Side-chain requirements of a nanobody designed against FliW

The nanobody studied here covers a surface of the Alicyclobacillaceae flagellar assembly factor FliW where hydrophobic strand residues meet loops bearing aromatic and charged side chains. All structures and binding outcomes described are computational predictions, not measurements.

Target sequence: MLIHTTRFGNLEVGDQQVLTFPKGLPGFEDLKRYVMIELEEYQPFLFMQSLEDPDLTFILMDPYPYVSDYPNRDTIRKEAGWDTVETGHILVRVIATIARNGVITLNLLAPILIHTRNNTGEQVILHAFNHLSFRYPLVMTCLKESTEVQGSCSY

Starting nanobody: DVQLVESGGGLVHPGGSLRLSCAASGRTSGLAGMGWFRQAPGKDREFVAAIILLLEVEYYADSVQGRFTISRDNDKNSVYLQMNSLKPEDTAVYYCAALRKLSKTFGPEKFDYWGRGTQVTVSS

Predicted structure:
Amino acid sequence: MLIHTTRFGNLEVGDQQVLTFPKGLPGFEDLKRYVMIELEEYQPFLFMQSLEDPDLTFILMDPYPYVSDYPNRDTIRKEAGWDTVETGHILVRVIATIARNGVITLNLLAPILIHTRNNTGEQVILHAFNHLSFRYPLVMTCLKESTEVQGSCSY
Amino acid sequence: DVQLVESGGGLVHPGGSLRLSCAASGRTSGLAGMGWFRQAPGKDREFVAAIILLLEVEYYADSVQGRFTISRDNDKNSVYLQMNSLKPEDTAVYYCAALRKLSKTFGPEKFDYWGRGTQVTVSS
């Protein structure tokens, strides 16, 4: 199908690419269908574009390369009530938020789980892990030692 | 390849404003960011501002923070630099630059493509 998006322009989306969130996302419960957009130049970020709201895009990341003590998939599976889903068929993604000053934060407390066999998803809150931040900072730094650049960017 | 074309430079009195434009053409789908550098006579090229295109994150040099604003137009593969409260020390050739991959730093060596530059002169 052809969809219009504010961020990406026009996209052609096959039925097998549709991710369905039966409960929606908190704050966006009426929006149930999304597509994942992966662009090499934007790694490690992924984009989750609503098929129903052209203006709504979530920025996602895999938390495991960046957060050393993040709960494993089996633990998250049990917390989410996904006991009948094999752990190997579950992807864990977290929402990244970008502040005006360029600081990127991750919502570690409320990951998005994706069932890779049926292309469904759910955002879950890890209540047993209340030490996890919903605003975990990723550090982006400018090269201060470069004599040719007076730019500043740090969190 | 990517080609970058600047416009909007000129002569302005101190305290005035200018708006620079940079249009990108060619293989633009692979760009992650665009930005501005400037070079005054006898000085090194210095970073002014950059935007990470699809993340819409803006970065500024300390010397221009609060006076300059970078923005983009997705439909035209263009970025703009709104320059307010201009000072004589802002006088330089302003270069548009683009990068293909996300970077934690904005040194000139990180930028893959460069425009020819546009002159900005701030003089009474």

Numbering runs sequentially along each chain, without an antibody scheme. Initially, the binder's CDR2 residues Leu54, Leu55 and Val57 cover the target's hydrophobic patch. Ala32 in CDR1 makes a backbone hydrogen bond to target Tyr42, and Leu102 in CDR3 rests against target Tyr42 and Phe45. Each variant is compared with the parent sequence, meaning the best design so far, and substitutions always refer to the binder.

1. Checked in silico, I52Y looks like a downgrade. Ile52 in CDR2 only grazes target Tyr42, yet with tyrosine the binder cannot be placed reliably. The larger ring may not fit at this edge of the interface.

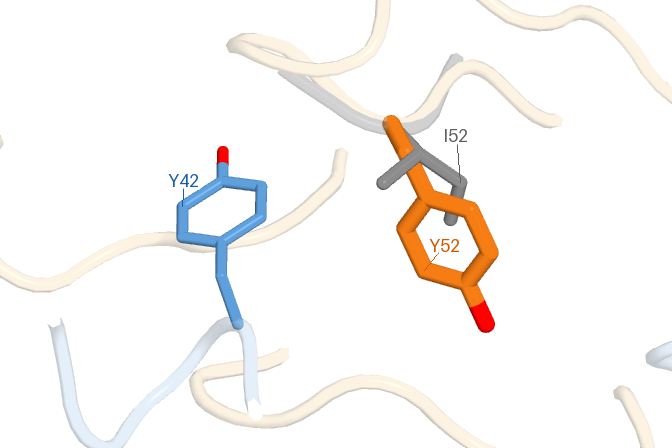
I52Y beside target Tyr42, with the old side chain gray, the new one orange and target residues blue. Here and below, any dashes link polar atoms that lie close in one sampled model; the discussion ignores those that don't recur across predictions.

2. One would expect the L54W variant to bind far more weakly than the parent sequence. Leu54 nestles against target Phe8, Tyr42 and Phe47 and makes backbone hydrogen bonds to target Arg7 and Tyr42. Tryptophan yields no dependable complex, suggesting that its double ring is too bulky here.

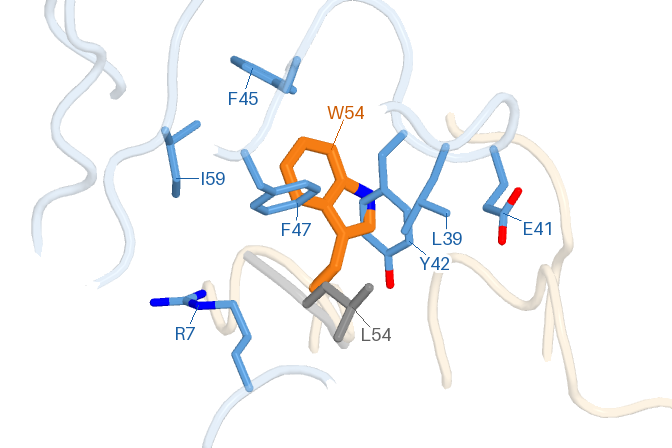
L54W laid onto the parent pose, with target Arg7, Leu39, Glu41, Tyr42, Phe45, Phe47 and Ile59.

3. L55I is expected to weaken the complex. Leu55 contacts target Tyr42, Phe45, Phe47, Ile59 and Ile98, whereas isoleucine leaves the binding mode uncertain. Since the two are isomers, the position of the branch probably matters.

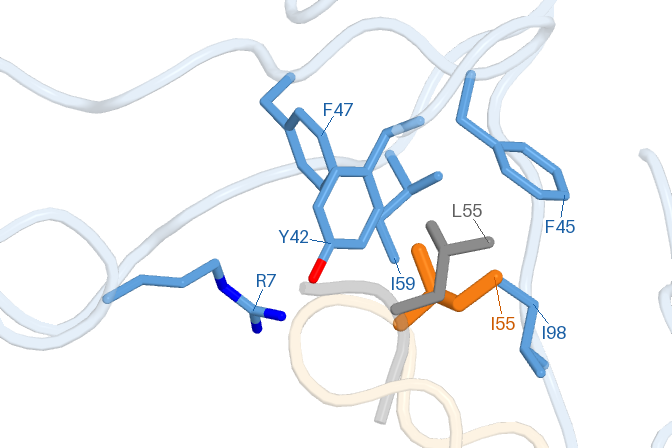
L55I with target Arg7, Tyr42, Phe45, Phe47, Ile59 and Ile98.

4. Relative to the parent sequence, L54P makes a much poorer predicted binder. No reliable arrangement replaces leucine's packing and hydrogen bonds. Proline is shorter, lacks an amide hydrogen and constrains the backbone, so it could disturb both.

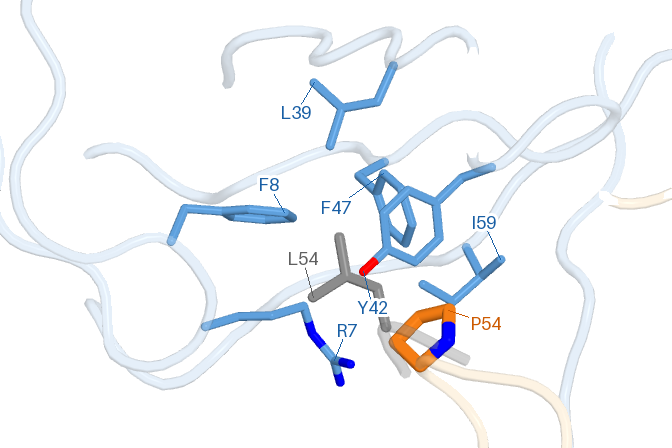
L54P with target Arg7, Phe8, Leu39, Tyr42, Phe47 and Ile59.

5. Following K101T, L102F and F106Y in CDR3, the complex shows impaired predicted binding. In the parent, Lys101 brushes target Glu41, Leu102 lies against target Tyr42 and Phe45, and Phe106 has no consistent partner. The variant cannot be positioned with confidence. Replacing the well-packed leucine is a plausible cause, but its effect is not isolated.

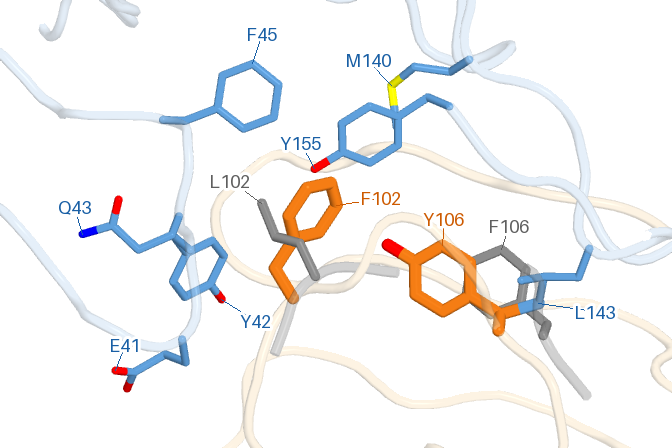
L102F and F106Y with target Glu41, Tyr42, Gln43, Phe45, Met140, Leu143 and Tyr155.

6. In silico, T105Y looks about neutral and is not kept. Thr105 in CDR3 skims target Cys142. In a shifted pose, tyrosine also reaches target Thr141 and Leu143, but all three contacts seem too faint to matter.

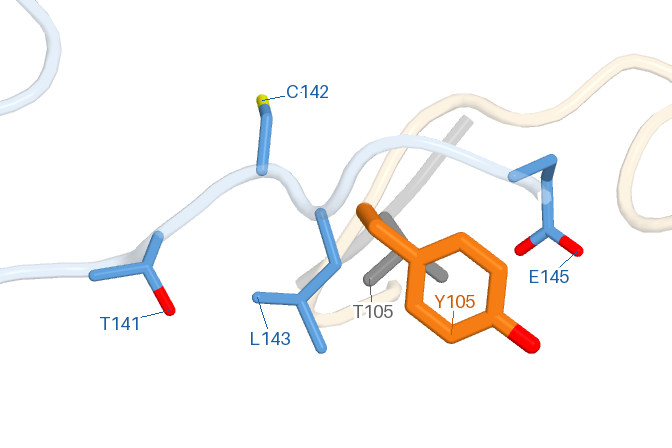
T105Y with target Thr141, Cys142, Leu143 and Glu145.

7. One would expect the G30Y variant to bind about as tightly as the parent sequence, which is retained. Gly30 in CDR1 scarcely meets target Glu41, while tyrosine leans against it. An aromatic ring may gain little from covering a charged side chain.

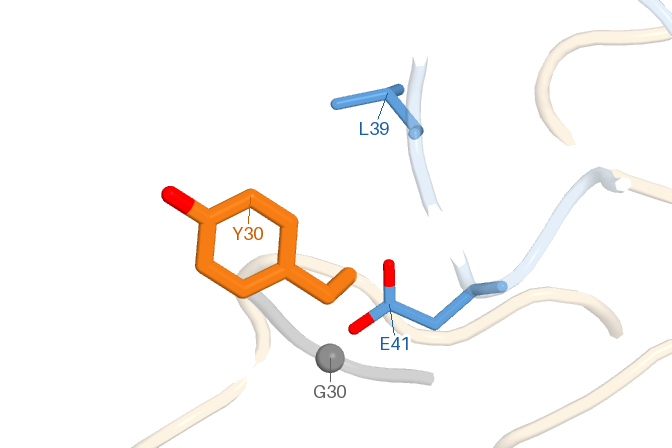
G30Y with target Leu39 and Glu41.

8. Together, A32G, L54F and E58Q are expected to weaken the complex greatly. Ala32 and Leu54 both engage target Tyr42 in the parent, and Glu58 in CDR2 lightly touches target Arg100. The variant has no trustworthy pose. Earlier results cast suspicion on L54F, although either accompanying substitution could contribute.

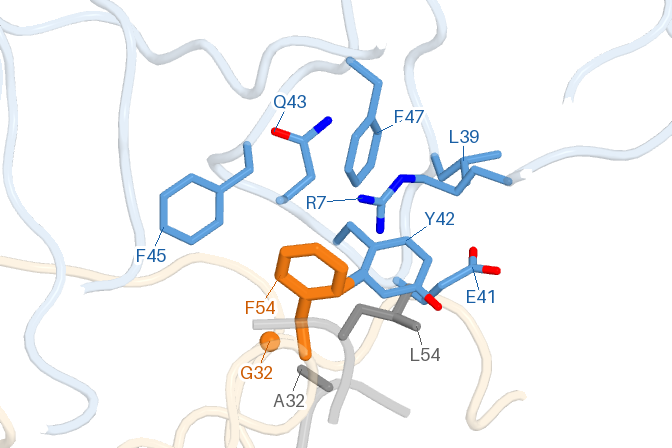
L54F and A32G with target Arg7, Leu39, Glu41, Tyr42, Gln43, Phe45 and Phe47.

9. Relative to the parent sequence, L53F makes a far better predicted binder and is carried forward. Both residues at this CDR2 position merely graze target Tyr42, so direct contact does not explain the gain. The pose shifts, however: binder Ala32 settles against target Tyr42, binder Tyr60 meets target Arg100, and binder Glu58 forms a main-chain hydrogen bond with target Asn101. Phenylalanine may act indirectly, by reseating the loop.

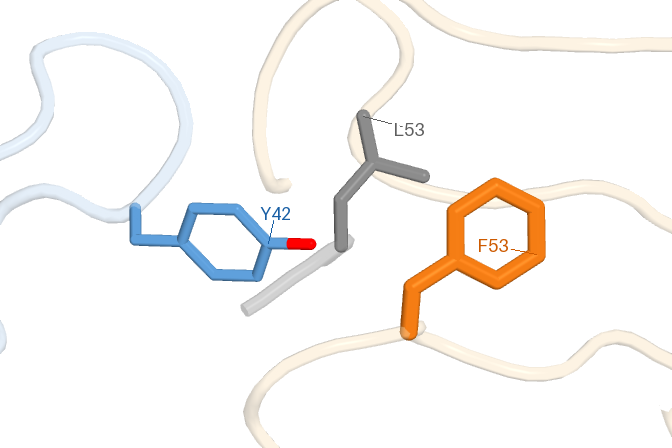
L53F with target Tyr42.

10. Following Y59L, the complex shows improved predicted binding, and this variant becomes the parent sequence. Tyr59 in CDR2 presses against target Asn101 and Gly102, which leucine hardly reaches. As the binder moves, its Val57 trades target Ile98 for Gly102, its Glu58 pairs backbones with target Arg100, and its Ala32 meets target Glu41. Binder Ile52 loses its packing against target Tyr42, and binder Glu56 its salt bridge to target Arg7. The smaller side chain perhaps lets neighbouring residues approach the target loop.

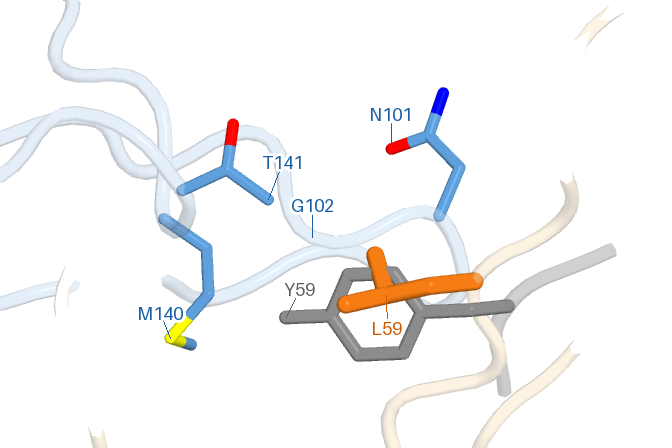
Y59L with target Asn101, Gly102, Met140 and Thr141.

11. Checked in silico, the combination of A32G, L59I and T105G looks like a large downgrade. Gly32 keeps the hydrogen bond to target Tyr42 but loses alanine's packing against target Glu41 and Tyr42. Ile59 lies against target Asn101 and Gly102, and Gly105 bonds to the backbone of target Thr141. The shifted binder regains the salt bridge to target Arg7, but its Glu58 loses backbone bonding and packing with target Arg100. The new contacts apparently fail to compensate, and no single substitution can be blamed.

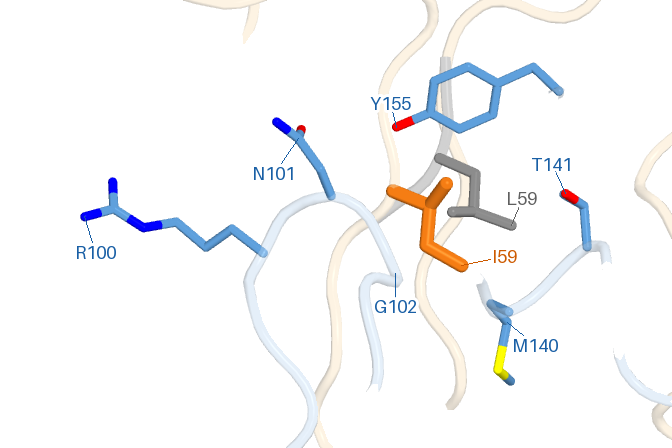
L59I with target Arg100, Asn101, Gly102, Met140, Thr141 and Tyr155.

12. One would expect the variant carrying L54Y, R100K and K104L to bind more weakly than the parent sequence. Tyr54 preserves both backbone hydrogen bonds and exchanges packing against target Arg7 for Leu39, so a ring can be accommodated. In CDR3, Lys100 grazes target Glu41 as arginine did, while Leu104 leaves target Leu143 for Met140 and a backbone bond with Thr141. Binder Glu58 again loosens its hold on target Arg100. These contributions cannot be separated.

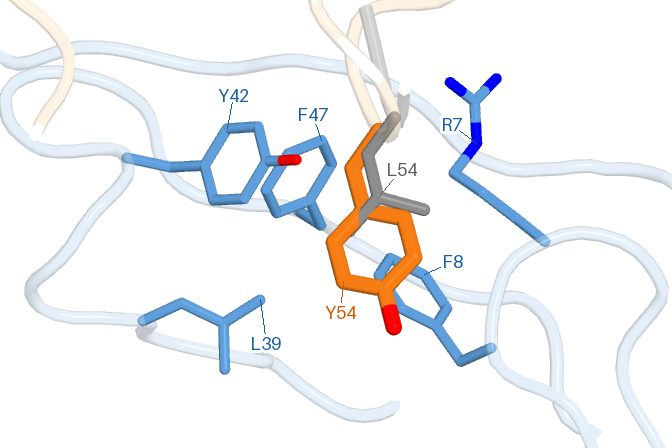
L54Y with target Arg7, Phe8, Leu39, Tyr42 and Phe47.

13. E58Q alone is expected to weaken the complex. Glu58 holds target Arg100 through a salt bridge, packing and a backbone hydrogen bond, whereas neutral glutamine retains only a glancing contact. Losing the charge pair probably outweighs gains elsewhere, including the salt bridge from binder Glu56 to target Arg7.

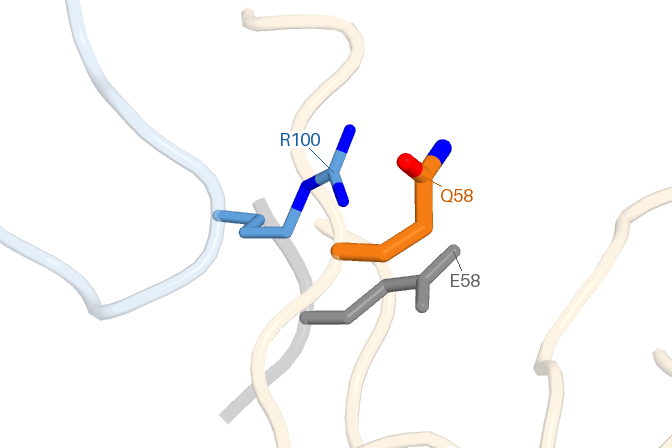
E58Q with target Arg100.

14. Relative to the parent sequence, A32I makes a roughly equivalent predicted binder and is not adopted. Isoleucine reproduces alanine's contacts with target Glu41 and Tyr42, suggesting room for a larger group. The binder shifts, gaining packing against target Arg7, Tyr42 and Ile59 while losing contacts at Arg100 and Gly102, changes that may cancel.

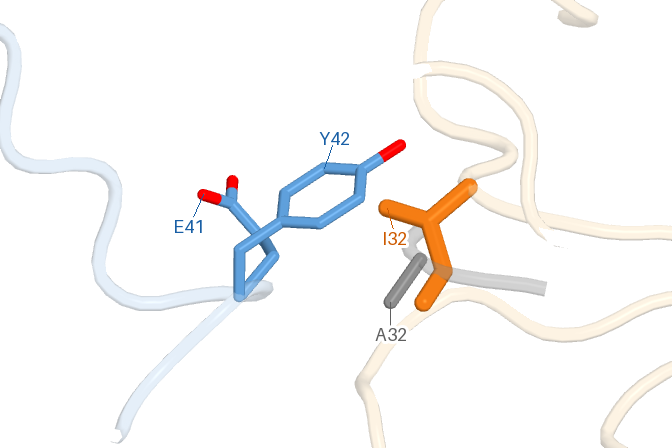
A32I with target Glu41 and Tyr42.

15. Following L54D, the complex shows severely impaired predicted binding. Leucine sits among target Arg7, Phe8, Tyr42 and Phe47, but aspartate gives no credible placement. Burying a carboxylate among aromatic rings is probably costly, even with an arginine nearby.

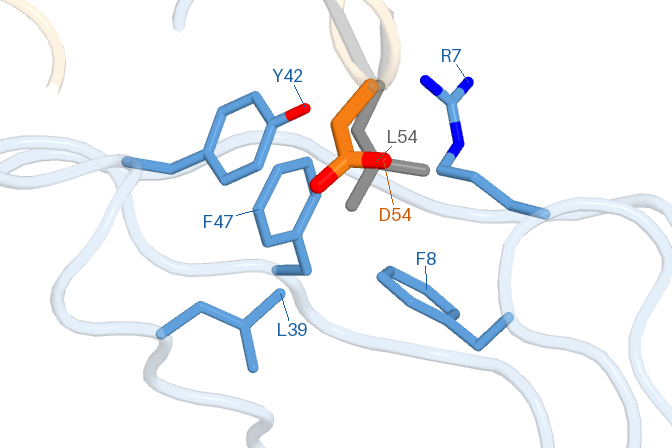
L54D laid onto the parent pose, with target Arg7, Phe8, Leu39, Tyr42 and Phe47.

16. In silico, the combination of G30R, A32V and F106L looks like an upgrade and is kept. Arg30 forms a salt bridge with target Glu41, which glycine scarcely reached. Val32 maintains alanine's contacts, and Leu106 gains a light touch on target Cys142. In the shifted pose, binder Glu56 pairs with target Arg7, binder Val57 returns to target Ile98, and binder Glu58 gives up backbone bonding and packing with target Arg100. The new charge pairs are an attractive explanation, although no variant isolates any of these substitutions.

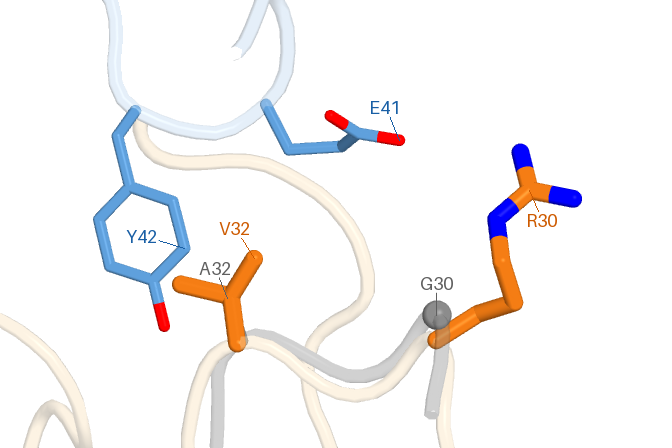
A32V and G30R with target Glu41 and Tyr42.

Variant 16 is the best design overall. It carries G30R, A32V, L53F, Y59L and F106L, has a confidently modelled interface, and is predicted to bind far better than the starting nanobody.

Final sequence: DVQLVESGGGLVHPGGSLRLSCAASGRTSRLVGMGWFRQAPGKDREFVAAIIFLLEVELYADSVQGRFTISRDNDKNSVYLQMNSLKPEDTAVYYCAALRKLSKTLGPEKFDYWGRGTQVTVSS

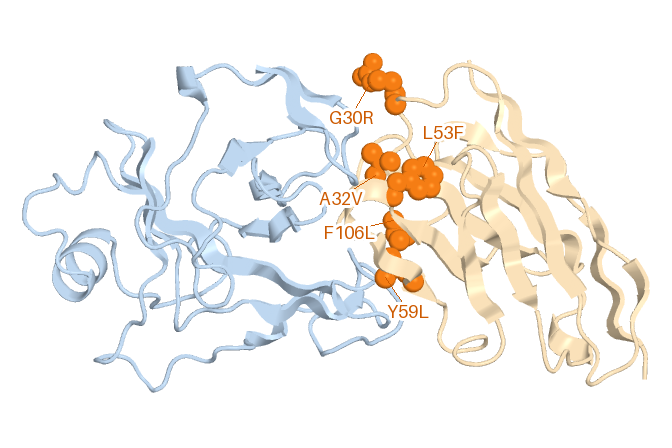
The final complex, with the target pale blue, the binder pale orange and side chains that differ from the start as orange spheres.

The predictions favor an aliphatic core, with binder Leu54, Leu55 and Leu102 surrounding target Tyr42 and the nearby phenylalanines, and binder Val57 against target Ile98. Binder position 32 accepts alanine, valine or isoleucine while keeping its packing and backbone bond to target Tyr42. Phenylalanine at binder position 53 and leucine at 59 are preferred, apparently for how they seat CDR2.

Around this core, the predictions favor complementary charges: binder Arg30 opposite target Glu41, and binder Glu56 opposite target Arg7. Glutamate also outperforms glutamine at binder position 58, though it is not among the final design's main contacts. CDR3 extends the interface, with Lys101 against target Glu41, Lys104 against target Met140 and Tyr155, and Thr105 against target Cys142 and Lys144.

The clearest things to avoid in the binder are tryptophan, proline or aspartate at 54, isoleucine at 55 and tyrosine at 52. Phenylalanine or tyrosine at 54 and glycine at 32 are suspect only from combined substitutions, while tyrosine at 30 or 105 adds contact without predicted benefit.